Minibinder variants against a HicB family nuclease of the RNase H fold

The site on this target, a HicB family nuclease of the RNase H fold, posed a problem of mixed chemistry. It spanned a helix and neighbouring strands, where nonpolar side chains lay among charged groups and exposed backbone. A binder had to cover the greasy surface without leaving polar groups stripped of water and unpaired.

Target sequence: MTRTFTAIVHKKNDIYIAECPEIGTVSQGYTIEEAVANLQEATELYLEEFPTQQSFRPILTTFEIAVHA

Starting binder, 92 residues: MTAEELVKLFIEKLEKNDAFRSLPEEVKEEFYEVLREALEKYGEKGGFLDIARDVLLFTLRVVAYDVSDDPELAEELIRLGKRLIRLARENQ

Folding the sequences together gives this model.
């Protein structure tokens, strides 16, 4: 049985940072694939120490603000 | 043991650890701030593991953002975080 977690990835200079919002774990990699694989490893390490029964799937939404150009 | 005494023990372990000692001063100050905030949040409830959890999560952020080009330092910091979890369990 597997559990699904969210990876949010952004690029910083020449590396990718991956974060899991459900847990708060974070990792990096030189590719998106590497960053996510490292995030999986960090999250597994966390869950070994702090098992959790509940994870909430995040909802992504947008909002607008008025700005002067 | 009180949560304050646990945090003092954590600080002692951090300050004796070579990997922690090698971190920039501003990063070390962030570790102390995380500990202070965790003590404030969990201290009255005897939340020893909650304090250790917050430290581990911050350690992972340091590994990701501040020591990205030094895997040996990253491994030592993670090992330190695991040791703090063990201390929290032993004194709970």
């Amino acid at each position: 049985m597997t559990r699904t977690f969210t990876a949010i990835v952004h690029k910083k200079n020449d590396i990718y940072i991956a974060e899991c919002p459900e847990i708060g774990t974070v990792s990096q990699g030189y590719t998106i694939e590497e960053a996510v694989a490292n995030l999986q490893e960090a999250t597994e390490l966390y869950l070994e120490e702090f098992p959790t029964q509940q994870s909430f799937r995040p909802i992504l939404t947008t909002f607008e603000i008025a700005v002067h150009a | 043991m009180t949560a304050e005494e646990l945090v003092k023990l954590f600080i002692e372990k951090l300050e004796k650890n070579d990997a922690f000692r090698s971190l920039p001063e501003e990063v070390k100050e962030e570790f102390y701030e995380v500990l202070r905030e965790a003590l404030e949040k969990y201290g009255e409830k005897g939340g020893f593991l909650d304090i250790a959890r917050d430290v581990l999560l911050f350690t992972l952020r340091v590994v990701a953002y501040d020591v990205s080009d030094d895997p040996e330092l990253a491994e030592e910091l993670i090992r330190l975080g695991k040791r703090l979890i063990r201390l929290a369990r032993e004194n709970q």

All structures and effects on binding described here were computed, not measured. Target residues are identified as such, and all others belong to the binder. Each trial was made from, and compared with, the working design, meaning the best variant up to that point.

1. I78->K + R89->V was predicted to be harmful, and the starting sequence remained the working design. Both positions lay in helix 5, where I78 had only grazed target L45, while R89 had held target E49 through a salt bridge and a hydrogen bond to its backbone. The variant could not be placed reliably on the target. Valine can make neither bond, a plausible cost, although the lysine may have contributed.

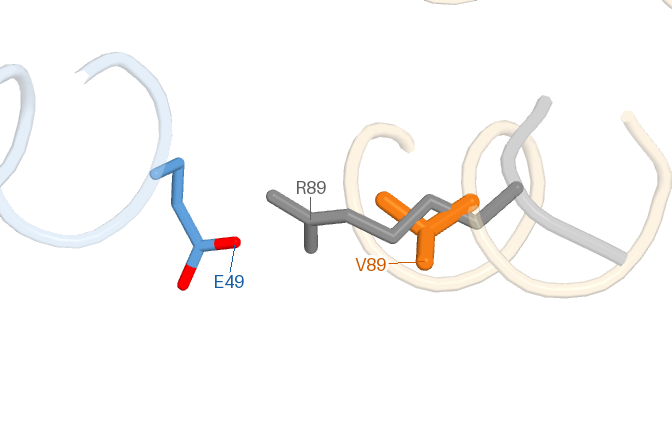
R89->V beside target E49, with the old side chain gray, the new one orange and target residues blue. In every panel, a dashed line is a polar contact in that particular model; the text goes by what most predictions agree on, which may be fewer bonds.

2. L49->K + R53->V, in helix 4, was also predicted to be harmful and was dropped. L49 had rested against target F50, and R53 against target Y46 and F50. No dependable binding geometry emerged, so poorer coverage of these rings was only a possible explanation.

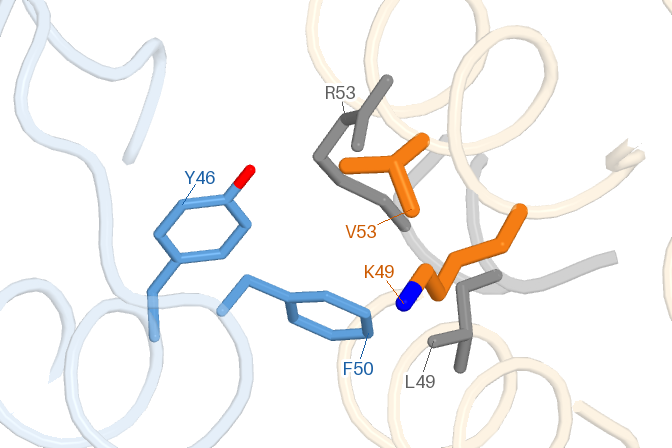
R53->V and L49->K near target Y46 and F50.

3. L60->F + K82->R was predicted to be very helpful and became the working design. In helix 4, L60 had scarcely reached target T25 and V26, whereas F60 sat against target T25 and A42. In helix 5, R82 kept the lysine's contact with target L45 and added salt bridges to target E48 and E49. The ring probably filled space between strand and helix while arginine paired with the acids, but this trial could not divide the credit.

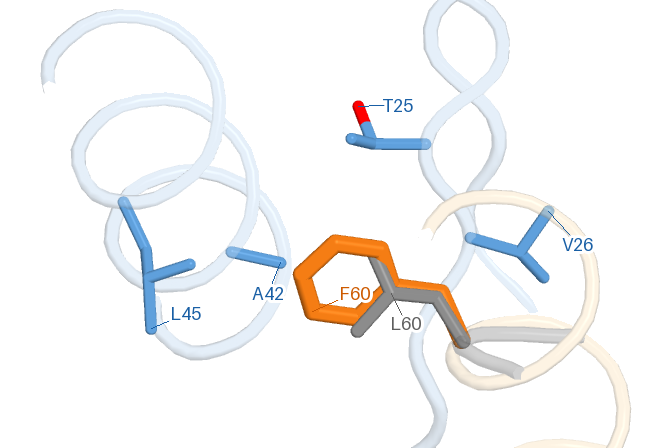
L60->F among target T25, V26, A42 and L45.

4. The prediction for L57->A + A64->Q was very harmful, and neither mutation was kept. Along helix 4, L57 had covered target G24, T25 and Y46, and A64 had lain against target V26 and S27. The variant had no trustworthy placement. Shortening the leucine may have left a cavity, or glutamine may have crowded the strand.

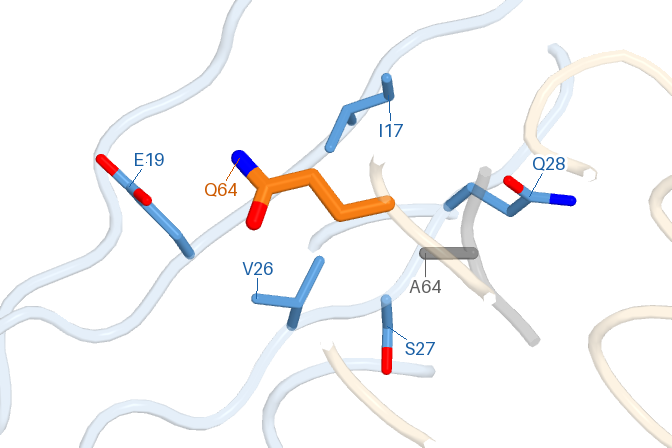
A64->Q with target I17, E19, V26, S27 and Q28.

5. L49->F alone was predicted to be very harmful and was discarded. Leucine had touched target F50, but with phenylalanine the complex could not be modelled with confidence. An aromatic neighbour on the target was apparently not enough to make a ring suitable here.

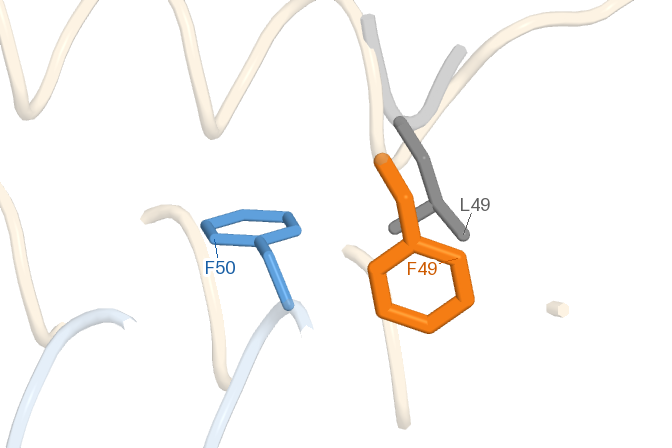
L49->F beside target F50.

6. L49->Y came out as harmful in the prediction, so leucine stayed. Tyrosine preserved the contact with target F50, and L56 gained one with target L45. The contacts explained neither the decline nor why it was milder than with phenylalanine.

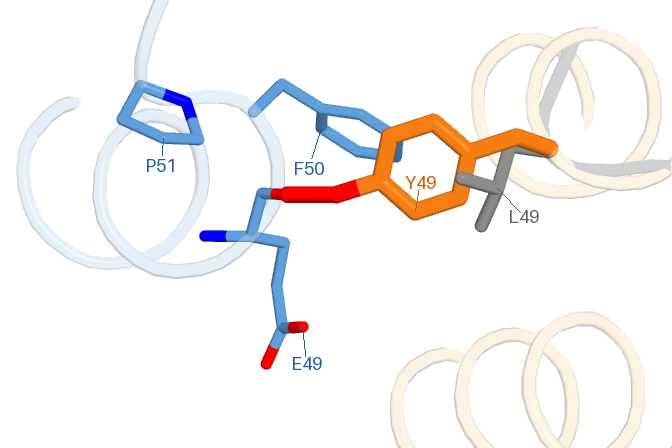
L49->Y near target E49, F50 and P51.

7. L49->M + F60->Y was predicted to be harmful and was not adopted. M49 still met target F50, but Y60 lay along target G24, T25 and V26, giving up the phenylalanine's contact with target A42. The binder shifted: S68 reached target K12 and I17, and P71 reached target I15, while L57, R61 and A64 lost contacts with target T25, V26 and S27, respectively. The added hydroxyl may have fitted poorly, though its effect was not separated from the methionine's.

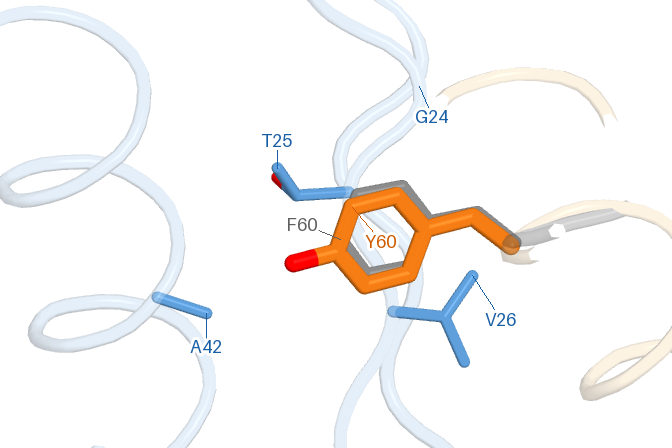
F60->Y with target G24, T25, V26 and A42, the old binder laid onto the new pose.

8. Y65->F + R89->K, a conservative pair, was predicted to be harmful and was set aside. In helix 4, Y65 had touched target K12 and I17 and hydrogen-bonded to target E19, whereas F65 retained only target I17. K89 kept the salt bridge to target E49 but lost the bond to its backbone, and the bridge from R61 to target E19 also disappeared. The thinner polar network was a likely cause.

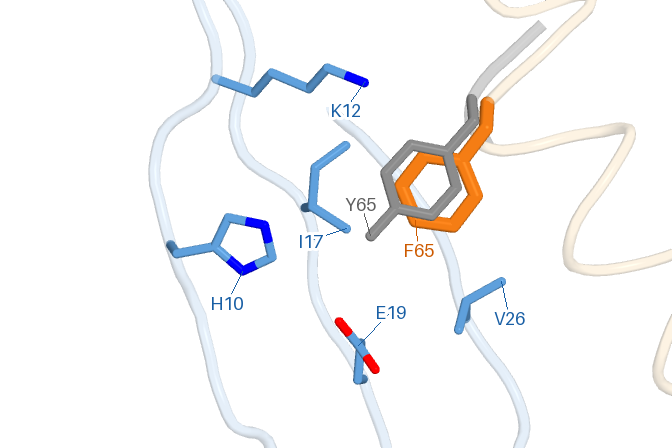
Y65->F among target H10, K12, I17, E19 and V26.

9. I85->T, in helix 5, was predicted to be helpful and entered the working design. Threonine touched target E49 and F50 just as isoleucine had. The gains lay nearby, where L56 met those same target residues and R86 formed a salt bridge with target E49. A smaller, more polar side chain perhaps let its neighbours settle around the acid.

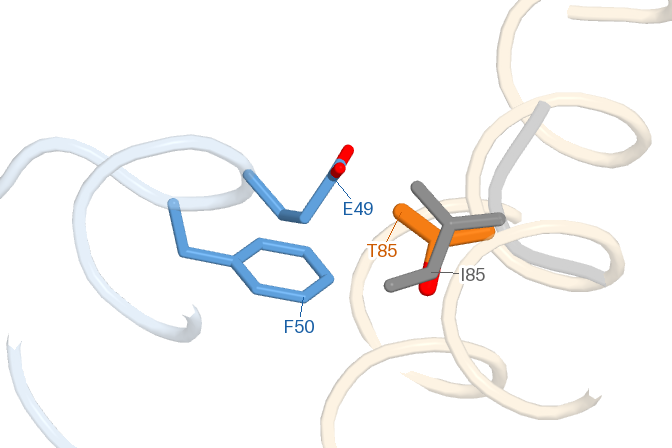
I85->T beside target E49 and F50.

10. A52->R was predicted to be very harmful, and alanine was retained. This helix 4 position had made only glancing contact with target F50, and the variant yielded no reliable complex. There may have been too little room for a long, charged side chain.

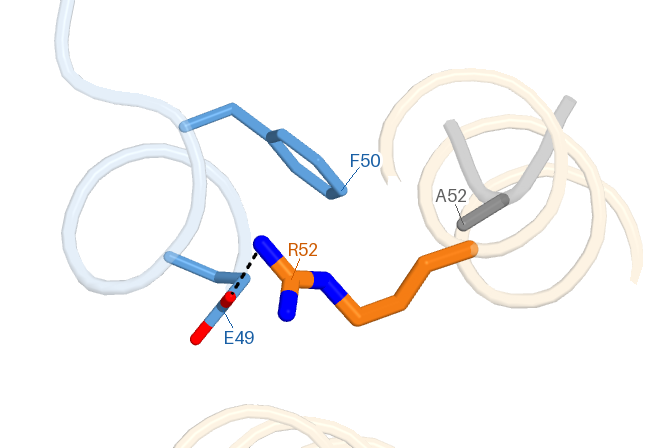
A52->R near target E49 and F50.

11. The reversion F60->L was predicted to be very harmful, so F60 stayed. The ring had sat firmly against target T25 and A42, while leucine merely brushed target T25, V26, A42 and L45. Some contacts formed elsewhere, including L56 with target Y46, but others vanished, including the salt bridge from R61 to target E19. This single mutation isolated the value of phenylalanine, which probably came from its reach across the gap.

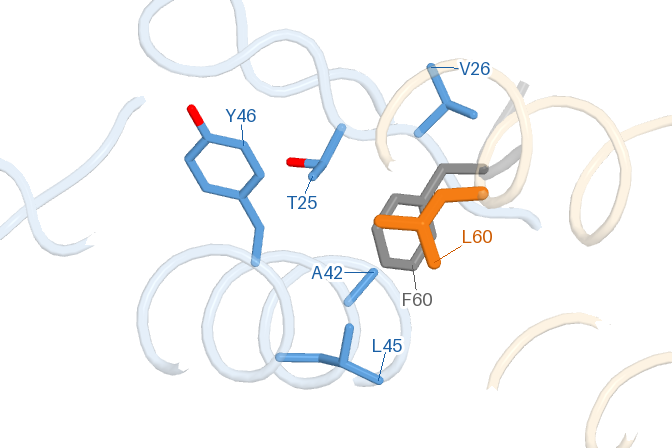
F60->L among target T25, V26, A42, L45 and Y46.

12. Together, L56->F + S68->K were predicted to be helpful, and both joined the working design. In helix 4, F56 added target Y46 to the leucine's contacts with target E49 and F50. In the following loop, S68 had touched target Q28 and made a backbone hydrogen bond with it, whereas K68 found no lasting partner. A64 and V67 gained backbone hydrogen bonds with target Q28, while L49 left target F50 and T85 left target E49. Broader aromatic packing or the rearranged bonding could have accounted for the gain.

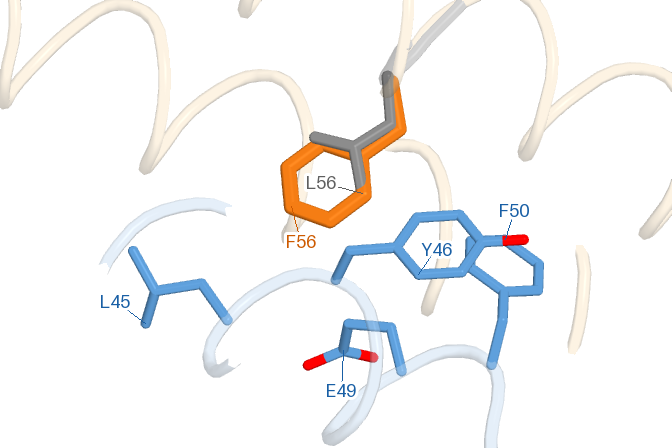
L56->F with target L45, Y46, E49 and F50.

13. R53->Q + Y65->D was predicted to be very harmful and was rejected. The new glutamine kept the arginine's hydrogen bond to target Y46 and its packing against target Y46 and F50, and added a bond to the target's own Q53. D65 traded packing against target K12 and I17 for a salt bridge with that lysine, and A64 lost its backbone bond with target Q28. The new polar pairs seemingly did not repay what was lost.

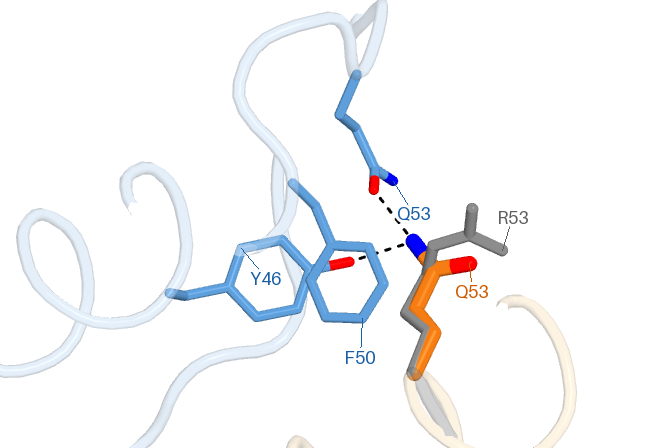
Binder R53->Q near target Y46, F50 and Q53.

14. For F56->L + R82->N the predicted effect was harmful, leaving the working design unchanged. L56 kept only target Y46, and N82 touched target L45 in place of the salt bridges to target E48 and E49. The binder moved, with F60 and V63 gaining strand contacts while R53 lost its bond to target Y46 and L57 left target G24 and T25. Either mutation could have loosened the modelled hold on the target helix.

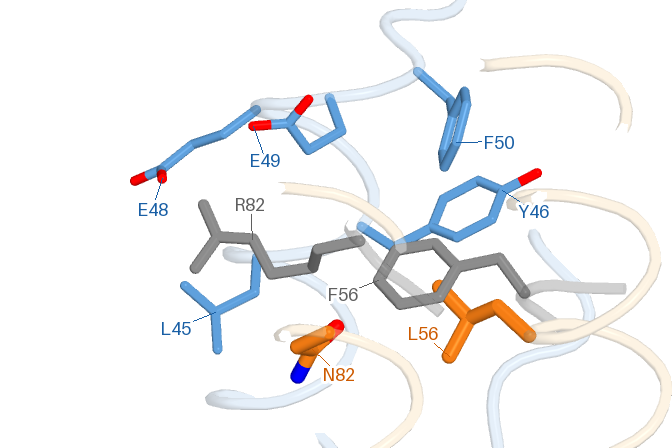
F56->L and R82->N with target L45, Y46, E48, E49 and F50.

15. F60->R was predicted to be harmful and was not kept. Arginine reached target A42 but not target T25, and A64 lost its backbone bond with target Q28, although F56 and R82 gained contact with target L45. A flexible, charged chain probably filled this space less well than the ring.

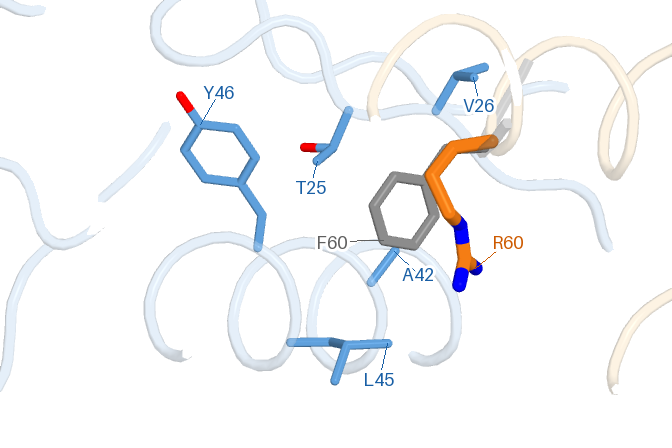
F60->R among target T25, V26, A42, L45 and Y46.

16. D69->N + R82->P was very harmful in the prediction and was discarded. Loop residue D69 had hydrogen-bonded to target Y30, and R82 had bridged target E48 and E49. The variant's placement was uncertain. Proline removed the charge and may have distorted helix 5, while the asparagine's share remained unknown.

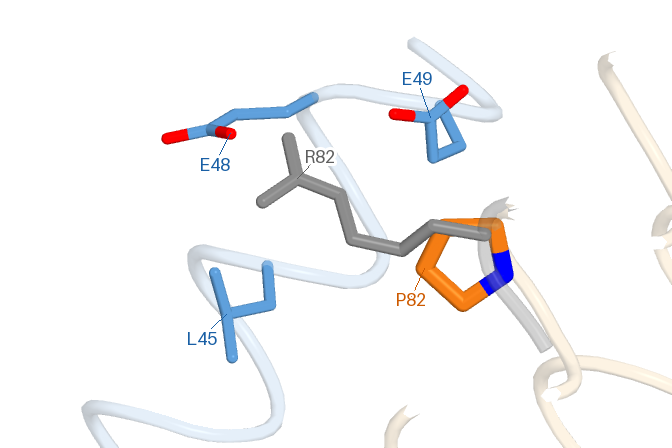
R82->P near target L45, E48 and E49, the variant laid onto the earlier design's pose.

17. Y65->E + R86->Q was predicted to be harmful and was dropped. Neither new side chain held a stable contact, which cost the tyrosine's packing against target K12 and I17 and the arginine's salt bridge to target E49. A64 also lost its backbone bond with target Q28. Any of these losses could have mattered.

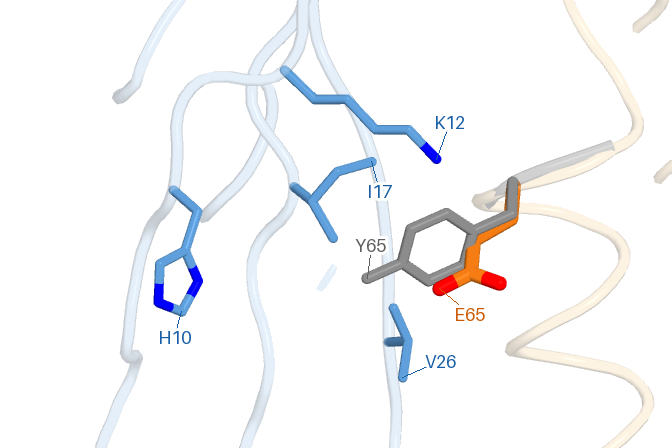
Y65->E with target H10, K12, I17 and V26.

18. On its own, R53->L was predicted to be very harmful, so arginine remained. It had lain against target Y46 and F50 while hydrogen-bonding to the tyrosine, and leucine gave no reliable binding geometry. The position appeared to need length or a polar tip beyond simple hydrophobicity.

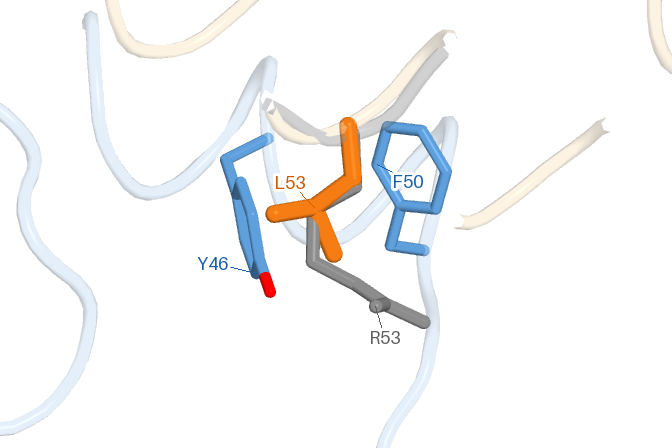
R53->L beside target Y46 and F50.

19. Y65->E alone was predicted to be harmful and was not carried forward. Glutamate only skimmed target K12 and lost the ring's contact with target I17. L49 regained target F50, but A64 again lost its backbone bond with target Q28. Replacing the tyrosine was thus costly even with R86 intact, probably because its packing was worth more than an acid near the target's lysine.

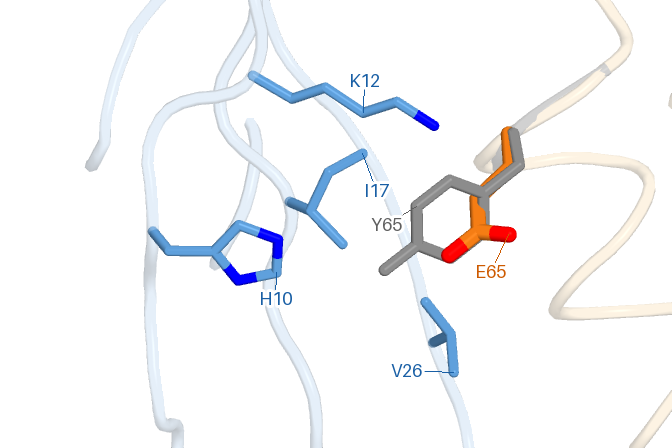
Y65->E near target H10, K12, I17 and V26.

The best design overall came from trial 12 and carried L56->F + L60->F + S68->K + K82->R + I85->T. It ranked far above the start in predicted binding, and its interface was modelled with confidence.

Final sequence: MTAEELVKLFIEKLEKNDAFRSLPEEVKEEFYEVLREALEKYGEKGGFLDIARDVFLFTFRVVAYDVKDDPELAEELIRLGRRLTRLARENQ

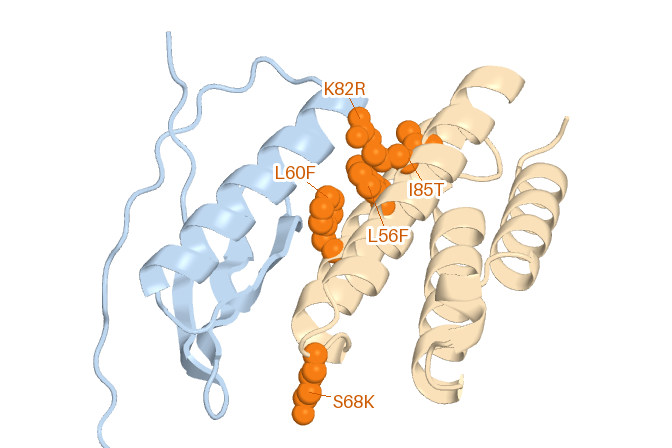
The whole final complex, with the target pale blue, the binder pale orange and side chains that differ from the start as orange spheres.

The predictions favored a nonpolar core on helix 4. Phenylalanine at 60, spanning target T25 and A42, had the clearest support. F56 against target Y46, E49 and F50, L57 over target I23 to T25 and Y46, and a small A64 against the strand were supported only by paired mutations. On either side of this core, the preferred residues were arginine at 53, against target Y46 and F50, and tyrosine at 65, against target K12 and I17.

Around the core, the favored design met target E48 and E49 with arginines from helix 5: R82 bridged both, R86 and R89 bridged the latter, and a small threonine at 85 sat alongside. R61 paired with target E19, D69 bonded to target Y30, and V63, A64 and V67 made backbone hydrogen bonds with target Q28. The predictions disfavored aromatic rings at 49, arginine at 52, leucine at 53, leucine or arginine at 60 and an acid at 65, as well as every paired mutation that removed one of those helix 5 arginines.